# Exploring a minibinder against a Casjensviridae phosphatase

The starting design is a 91-residue minibinder that sits against a strand and a helix of its target, a phosphatase (possibly just one domain) from an unclassified member of the Casjensviridae. All structures and binding outcomes here are computed, and none has been measured.

Target: MNVQILAPEKSTWGSSSMKRRVQDTAVSTIIFDCDDVLLDWQEGFRLWMLATNGVRLDPAGPQSWEMDHWIGEPALPFIERFNASSSFGDLRSCMGAKAAVAQLYAAGHELHVVTACSADPAIIFRRERNLDRVFGDVFASIVCVPLGFPKSEALSKIAESTSQPIIWIEDNHKNALAGRALGFDCWMMRRPHNLSHEAFSPLDMKWADDFDPILERLFPATAVA

Starting binder: SEEDEKAIQFLYDTIQSDPAAFISRQKNGTYNLYASNGKIIQLDAEARYLLDRLFAFHKAAAEAEAAGEGGASEEELNRRADAYIREVYSQ

The two are predicted to dock like this:
Amino acid sequence: MNVQILAPEKSTWGSSSMKRRVQDTAVSTIIFDCDDVLLDWQEGFRLWMLATNGVRLDPAGPQSWEMDHWIGEPALPFIERFNASSSFGDLRSCMGAKAAVAQLYAAGHELHVVTACSADPAIIFRRERNLDRVFGDVFASIVCVPLGFPKSEALSKIAESTSQPIIWIEDNHKNALAGRALGFDCWMMRRPHNLSHEAFSPLDMKWADDFDPILERLFPATAVA
Amino acid sequence: SEEDEKAIQFLYDTIQSDPAAFISRQKNGTYNLYASNGKIIQLDAEARYLLDRLFAFHKAAAEAEAAGEGGASEEELNRRADAYIREVYSQ
């Protein structure tokens, strides 16, 4: 008999001792990153660079977190100007994000956003308004951490606010690891700019090309309507 | 008022002294301010109202622009922001 347990047990968030008499399907707290997970920041930035600066960026996007390489010059000043522009408030959803968020909300999951964007209330408001217009009034909180600063304390505050299992969805491996350190069920959205990190990712970090595997995990018994 | 000025100064001093402080919009439309170590910054009623009003002002400005009223005065936008916050607090 080849019992194999060479495949160790998976995420521990499903082993919570919480009783679920009312729910046959687990209800979770789901925390989303925003840029390039929910809202298509890269495409918004690319179009703005062409329209405002006459710079034509490669439509394939950045191939690493070294944004200077995509732009061909120091990126941070352009990023700060774009994020301060009205165009920052008009990003489109990433493919599949609008449908996924709507489905998760309708199923009763508690949804949060933790995004690194700014400490400036005007910029924070533009991000919030963009999320509200695209997804509706579905988020229990929207947390804005200043650009370039860690998300770990914001994630910890959400963890303190809920006894439900927590799912964390990111495209930045360092930020995903911060949630893993808190015991979250972490998912990386695979993008050209993060592929180099996949080979060094812990085995319990899940990588997905889109929201479908995440939805399949959360709705396995209701996969058919 | 002098209380308004003190509360505004407190909010700005807090944000400036702690560059990693972060802001959370709650589901009822009000805001929490957290220190970089994750502790909630305790705001008295006046400071809480002014933090929430700051965001309500930006909301009023964005709505005016979308409605073609981009010339609305700051005084009018403040009145709309105050009205919105009274509605939020009445819930």

The binder's first strand pairs with the target's through backbone hydrogen bonds, I23 to target C144 and R25 to target I142. Binder F22 lies over target V143 and V145, while the binder's second helix leans on target P121, I124 and F125.

Each mutant is compared with the current lead, initially this design. Residues belong to the binder unless marked as the target's.

## 1. P19G and K27M

Is the interaction likely to be reinforced by P19G with K27M? No, it is likely to be badly undermined.

P19 grazes target P146 and F149, and K27 bonds to the backbone of target A140. The mutant cannot be placed reliably. Methionine could make the same backbone bond, so the cause is unclear, though glycine may loosen the loop before the first strand.

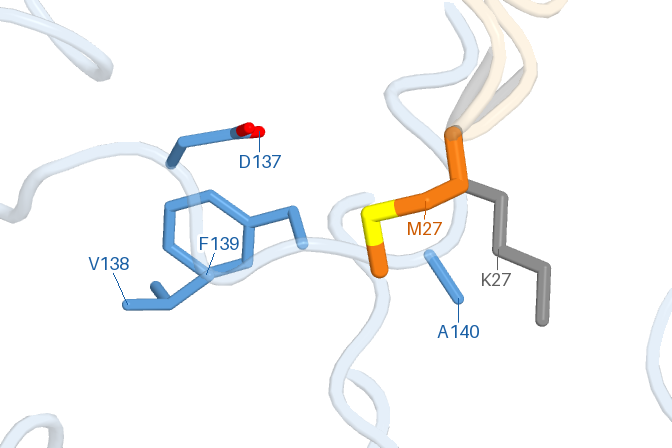
K27M near target F139 and A140, overlaid on the earlier pose, with the old side chain gray, the new one orange and target residues blue. These views use one predicted model apiece and draw its polar contacts as dashes; a bond that most other predictions lack is treated as absent in the text.

## 2. I23W, K27L and G38D

Briefly, what do I23W, K27L and G38D mean for binding? They are predicted to impair it severely.

No dependable pose emerges. Tryptophan may be too bulky where I23 meets target I124, and aspartate may strain the backbone where G38 bonds to target K157. K27L could also contribute.

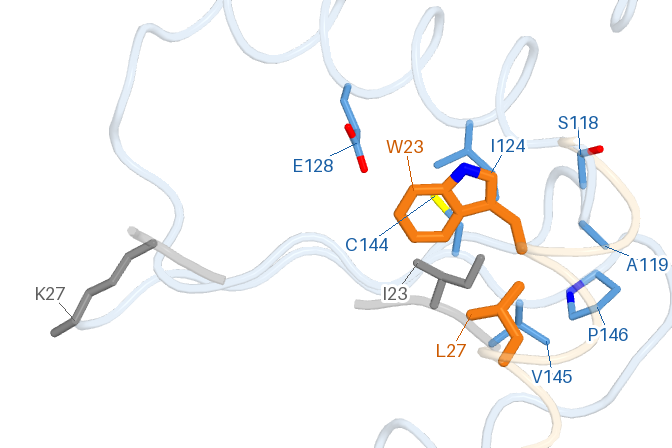
K27L and I23W overlaid on the earlier pose, with target I124 and C144.

## 3. A21H and K59R

Which way does binding move with A21H and K59R? The prediction shows no real shift.

Arginine rests on target F125 as lysine does, a similar long, positive side chain. H21, in a loop, only brushes target A119 and P146. Neither swap is kept.

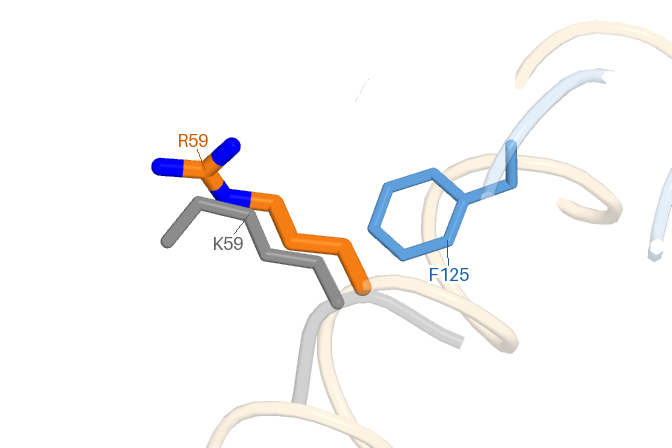
K59R beside target F125.

## 4. F55L and A66D

True or false: F55L with A66D would boost affinity. False; predicted affinity falls steeply.

D66 gains salt bridges to target R126 and R129, but the smaller L55 no longer reaches target I124. Along the same helix, L54 leaves target P121 and A62 leaves target F125. The new charge pairs apparently cannot make up for the lost packing.

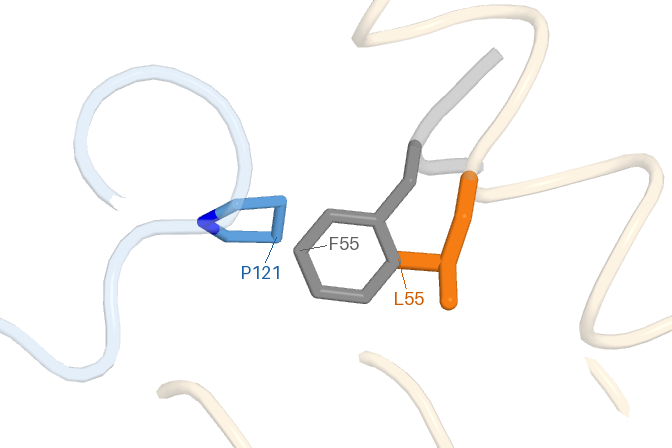
F55L near target P121, with the old binder overlaid on the new pose.

## 5. Q16K, N28D and F55M

What do Q16K, N28D and F55M do to affinity? They are expected to lower it sharply.

The mutant has no credible placement. Only F55 has steady contacts to lose, with target P121 and I124, but the other swaps alter charge and cannot be ruled out.

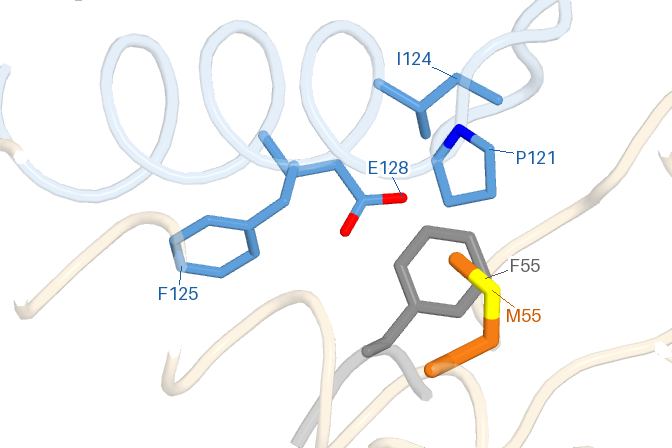
F55M among target P121, I124 and F125.

## 6. S17T, N37S and E74D

Are S17T, N37S and E74D likely to reinforce the interaction? Yes, and by a large predicted margin.

None of the new side chains holds the target, and N37 only skims target E153 beforehand, so local contacts do not explain the gain. The pose shifts, however: D4 and I8 in the first helix reach target M1, and A7 reaches target V3, while Y31 releases target E128 and G38 releases target K157. Engaging the target's N-terminus may be the benefit. This mutant becomes the current lead.

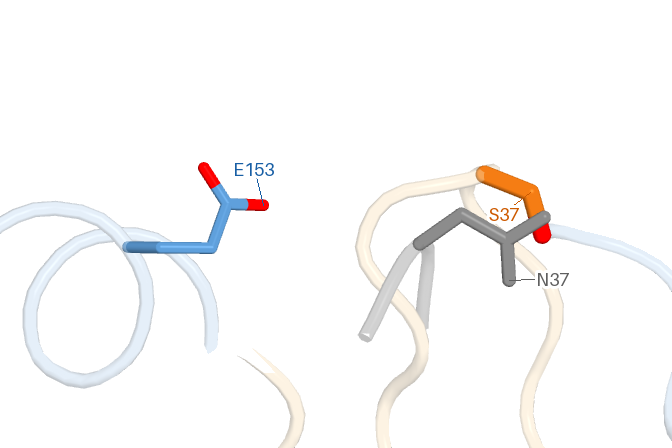
N37S near target E153.

## 7. F10H and E87M

In brief, how do F10H and E87M affect binding? They impair it in the prediction.

In the shifted pose, F10 touches target I5 and E87 forms a salt bridge with target R126. The more polar histidine loses the first contact, and neutral methionine the second. I23 also loses its backbone bond to target C144. These losses probably add up, and the lead stands.

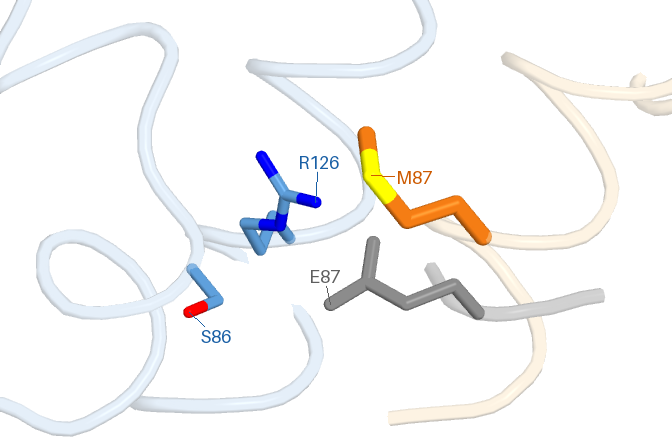
E87M near target S86 and R126.

## 8. L43F and R48F

In which direction do L43F and R48F take binding? Upward: predicted binding improves.

L43 hardly reaches target N2, whereas F43 settles against target V3. R48 gives up a salt bridge to target E128 and a hydrogen bond to target P121, but F48 nestles among target P121, I124 and F125, and R25 takes over the salt bridge. Both rings meet nonpolar surfaces, which plausibly explains their joint gain. Both swaps join the current lead.

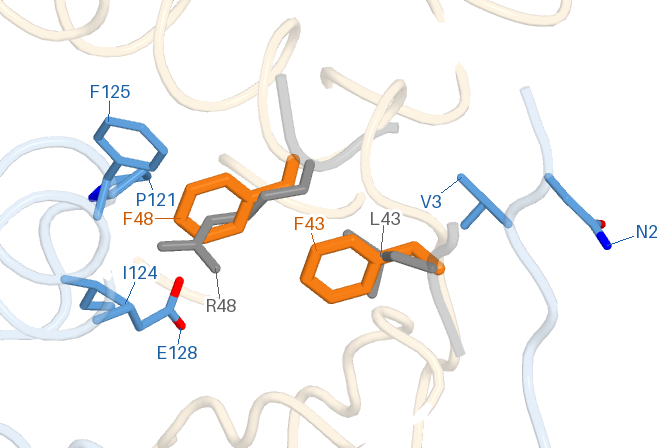
R48F and L43F with target V3, P121, I124 and F125.

## 9. F55I and V88E

True or false: F55I with V88E would raise affinity. False; computed affinity stays about level.

I55 keeps target P121 but loses target D120. In the third helix, E88 trades valine's packing against target A122, F125 and R126 for salt bridges to target R126 and R129. Gains and losses may cancel, and the lead is unchanged.

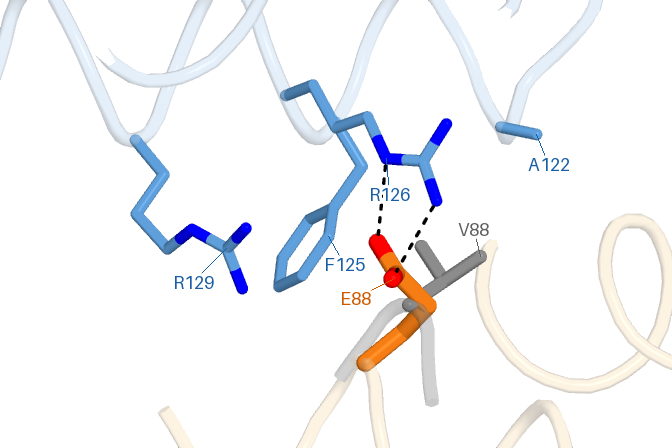
V88E with target F125, R126 and R129.

## 10. K39R, F43E and K59Y

What happens to affinity with K39R, F43E and K59Y? The prediction drops a long way.

No trustworthy pose is found. F43E would put a charge against nonpolar target V3, a plausible culprit. K59Y also removes a salt bridge to target D120, while K39 has no lasting contact to lose.

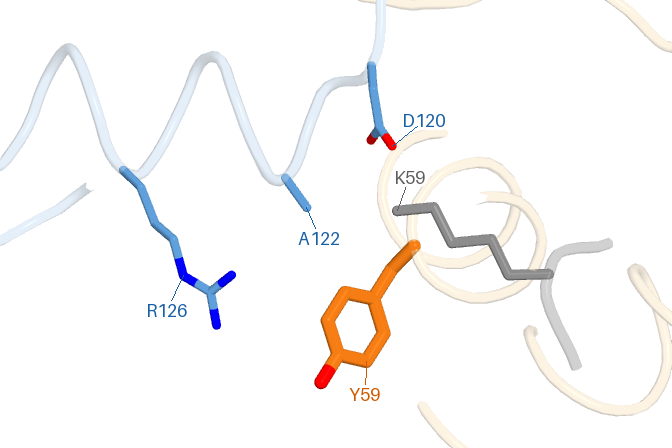
K59Y overlaid on the earlier pose, near target D120 and R126.

## 11. K39Q, F48L and D52S

Is the interaction likely to be reinforced by K39Q, F48L and D52S? No, it is likely left much as it is.

L48 retains target P121 and F125 but not I124, and Q39 picks up target I5. S52 removes a negative charge near target D120, at the price of a hydrogen bond to target A122. Leucine seems adequate in this combination, but the lead stays.

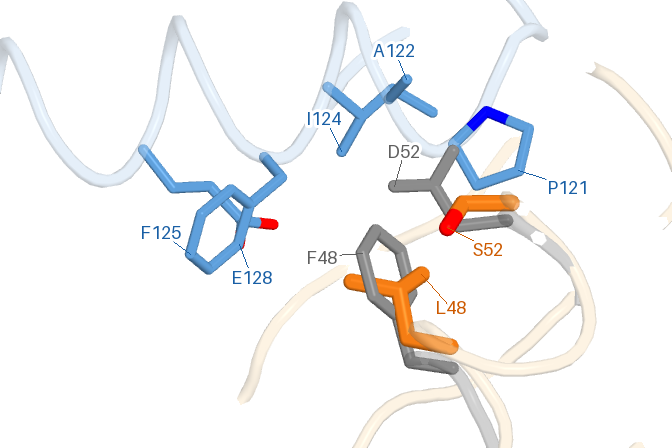
F48L and D52S with target P121, A122, I124 and F125.

## 12. F22D, Y34M and Q91S

Briefly, what of F22D, Y34M and Q91S? No appreciable effect on binding is predicted.

D22 still touches target V143 and V145 but loses target E153 and A154. M34 reaches target E153 as well as K157, perhaps compensating for the missing ring. S91 leaves target S86 and adds a backbone bond to target R129. None is carried forward.

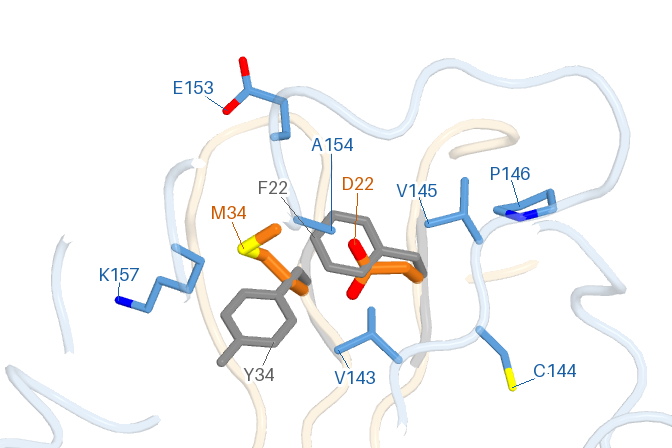
F22D and Y34M with target V143, V145, E153 and K157.

## 13. L50K, D52S and Y84A

Which way do L50K, D52S and Y84A push binding? Neither way, by the computed estimate.

Position 50 remains at the fringe of target M1. Both S52 and A84 lose target A122, suggesting that those contacts are dispensable, though Q91 gains a hydrogen bond to target R129. The lead holds.

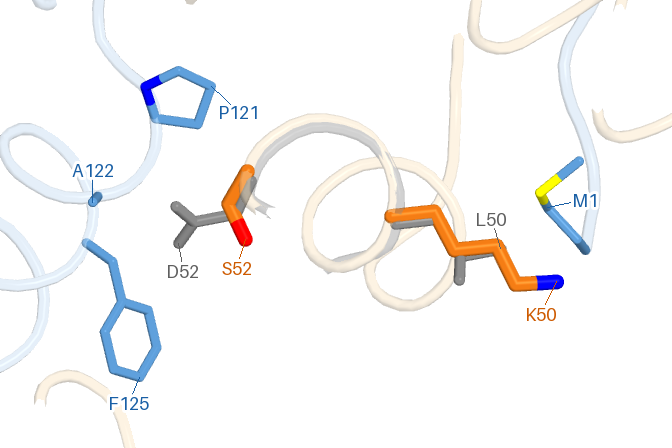
D52S and L50K with target M1, P121 and A122.

## 14. I8V, F48Y and F55M

True or false: I8V, F48Y and F55M would boost affinity. False; modelled affinity scarcely moves.

V8 keeps target M1, and M55 keeps target P121. Y48 loses target I124 but stays against target P121 and F125, adding hydrogen bonds to their backbone. Unlike mutant 5, this mutant tolerates F55M, perhaps because the pose or the accompanying swaps differ. It is not adopted.

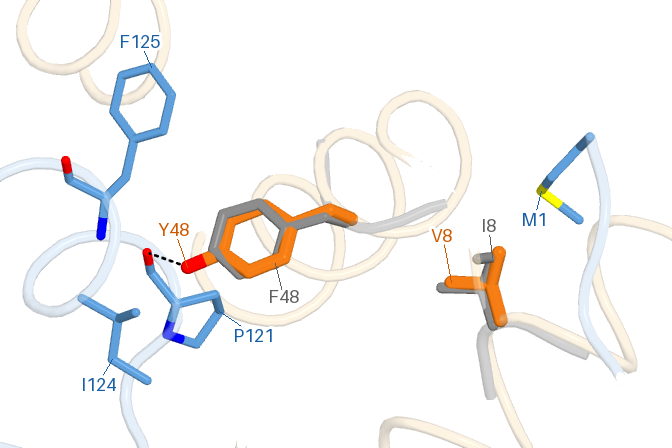
F48Y and I8V with target M1, P121 and F125.

## 15. D52L and V88L

What do D52L and V88L do to affinity? Nothing meaningful; it is predicted to hold steady.

L52 covers target P121 and A122 without aspartate's charge or hydrogen bond, and L88 repeats valine's contacts. K59 loses its salt bridge to target D120, which therefore looks inessential. The lead is retained.

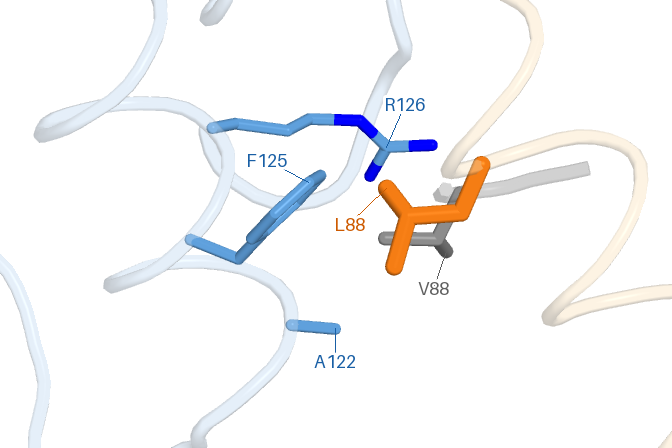
V88L against target A122, F125 and R126.

## 16. R25Y and Q91Y

Are R25Y and Q91Y likely to strengthen the interaction? No, they probably leave it about the same.

Y25 gives up salt bridges to target E128 and D132, but lies against target E128 and I142 and preserves the strand pairing. Y91 leans on target S86 and R129. Packing may be substituting for charge, and neither swap is kept.

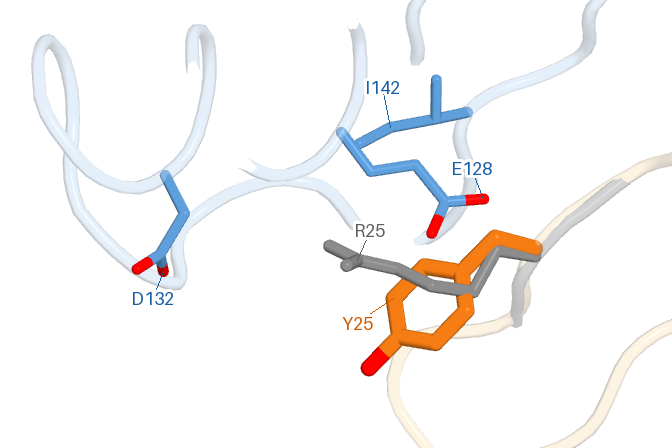
R25Y with target E128, D132 and I142.

## 17. I23E, R25Q and Y84R

In short, how does binding fare with I23E, R25Q and Y84R? It is predicted to suffer heavily.

The mutant finds no convincing pose. Positions 25 and 84 have tolerated other swaps, so suspicion falls on I23E, which would place a charge beside nonpolar target I124. Its effect is not isolated, however.

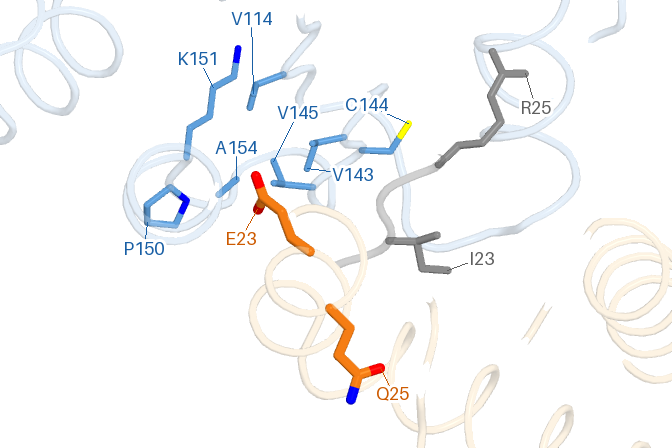
R25Q and I23E overlaid on the earlier pose, with target V143, C144 and V145.

## 18. A7F, P19V and I23L

In which direction do A7F, P19V and I23L move binding? No clear change is predicted.

L23 preserves both the contact with target I124 and the backbone bond to target C144, and V19 keeps target F149. F7 and L11 lose target V3 and F10 loses target I5, perhaps offset by K27 reaching target D137 and F139. The lead remains.

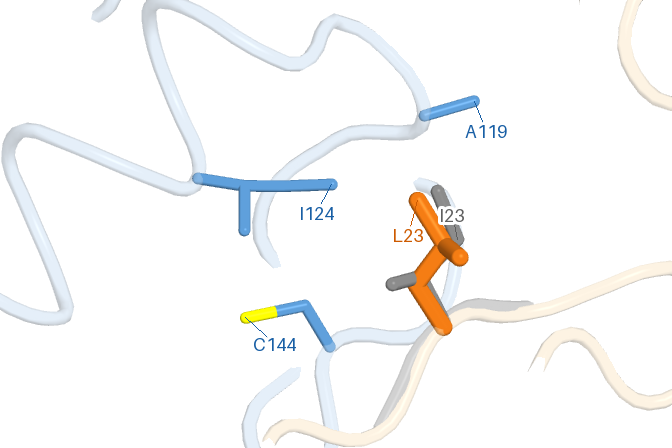
I23L with target A119, I124 and C144.

## What the predictions favor

The best design is mutant 8, which carries S17T, N37S, E74D, L43F and R48F and is predicted to bind far better than the start.

Final binder: SEEDEKAIQFLYDTIQTDPAAFISRQKNGTYNLYASSGKIIQFDAEAFYLLDRLFAFHKAAAEAEAAGEGGASDEELNRRADAYIREVYSQ

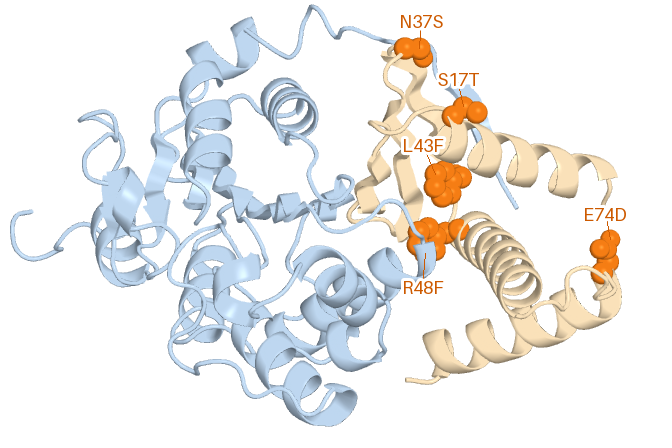
The final complex, with the target pale blue, the binder pale orange and side chains that differ from the start as orange spheres.

The predictions favor a binder that pairs backbones in two places: I23 and R25 with target C144 and I142, and I40, Q42 and D44 with target L6, Q4 and N2. The first helix adds cover over target M1, V3 and I5.

Nonpolar side chains appear to carry the main patches. The models favor isoleucine or leucine at 23 beside target I124, phenylalanine at 43 against target V3, and phenylalanine, tyrosine or leucine at 48 against target P121 and F125. Positions 22, 25, 52, 55 and 88 accept more variety in this pose, and individual salt bridges seem replaceable.

The swaps to be wary of are a charge at 23 or 43, tryptophan at 23, glycine at 19, and replacing K27 with a nonpolar residue. Each appears only alongside other swaps, so these remain inferences. Extra salt bridges bought at the cost of packing bring no predicted gain.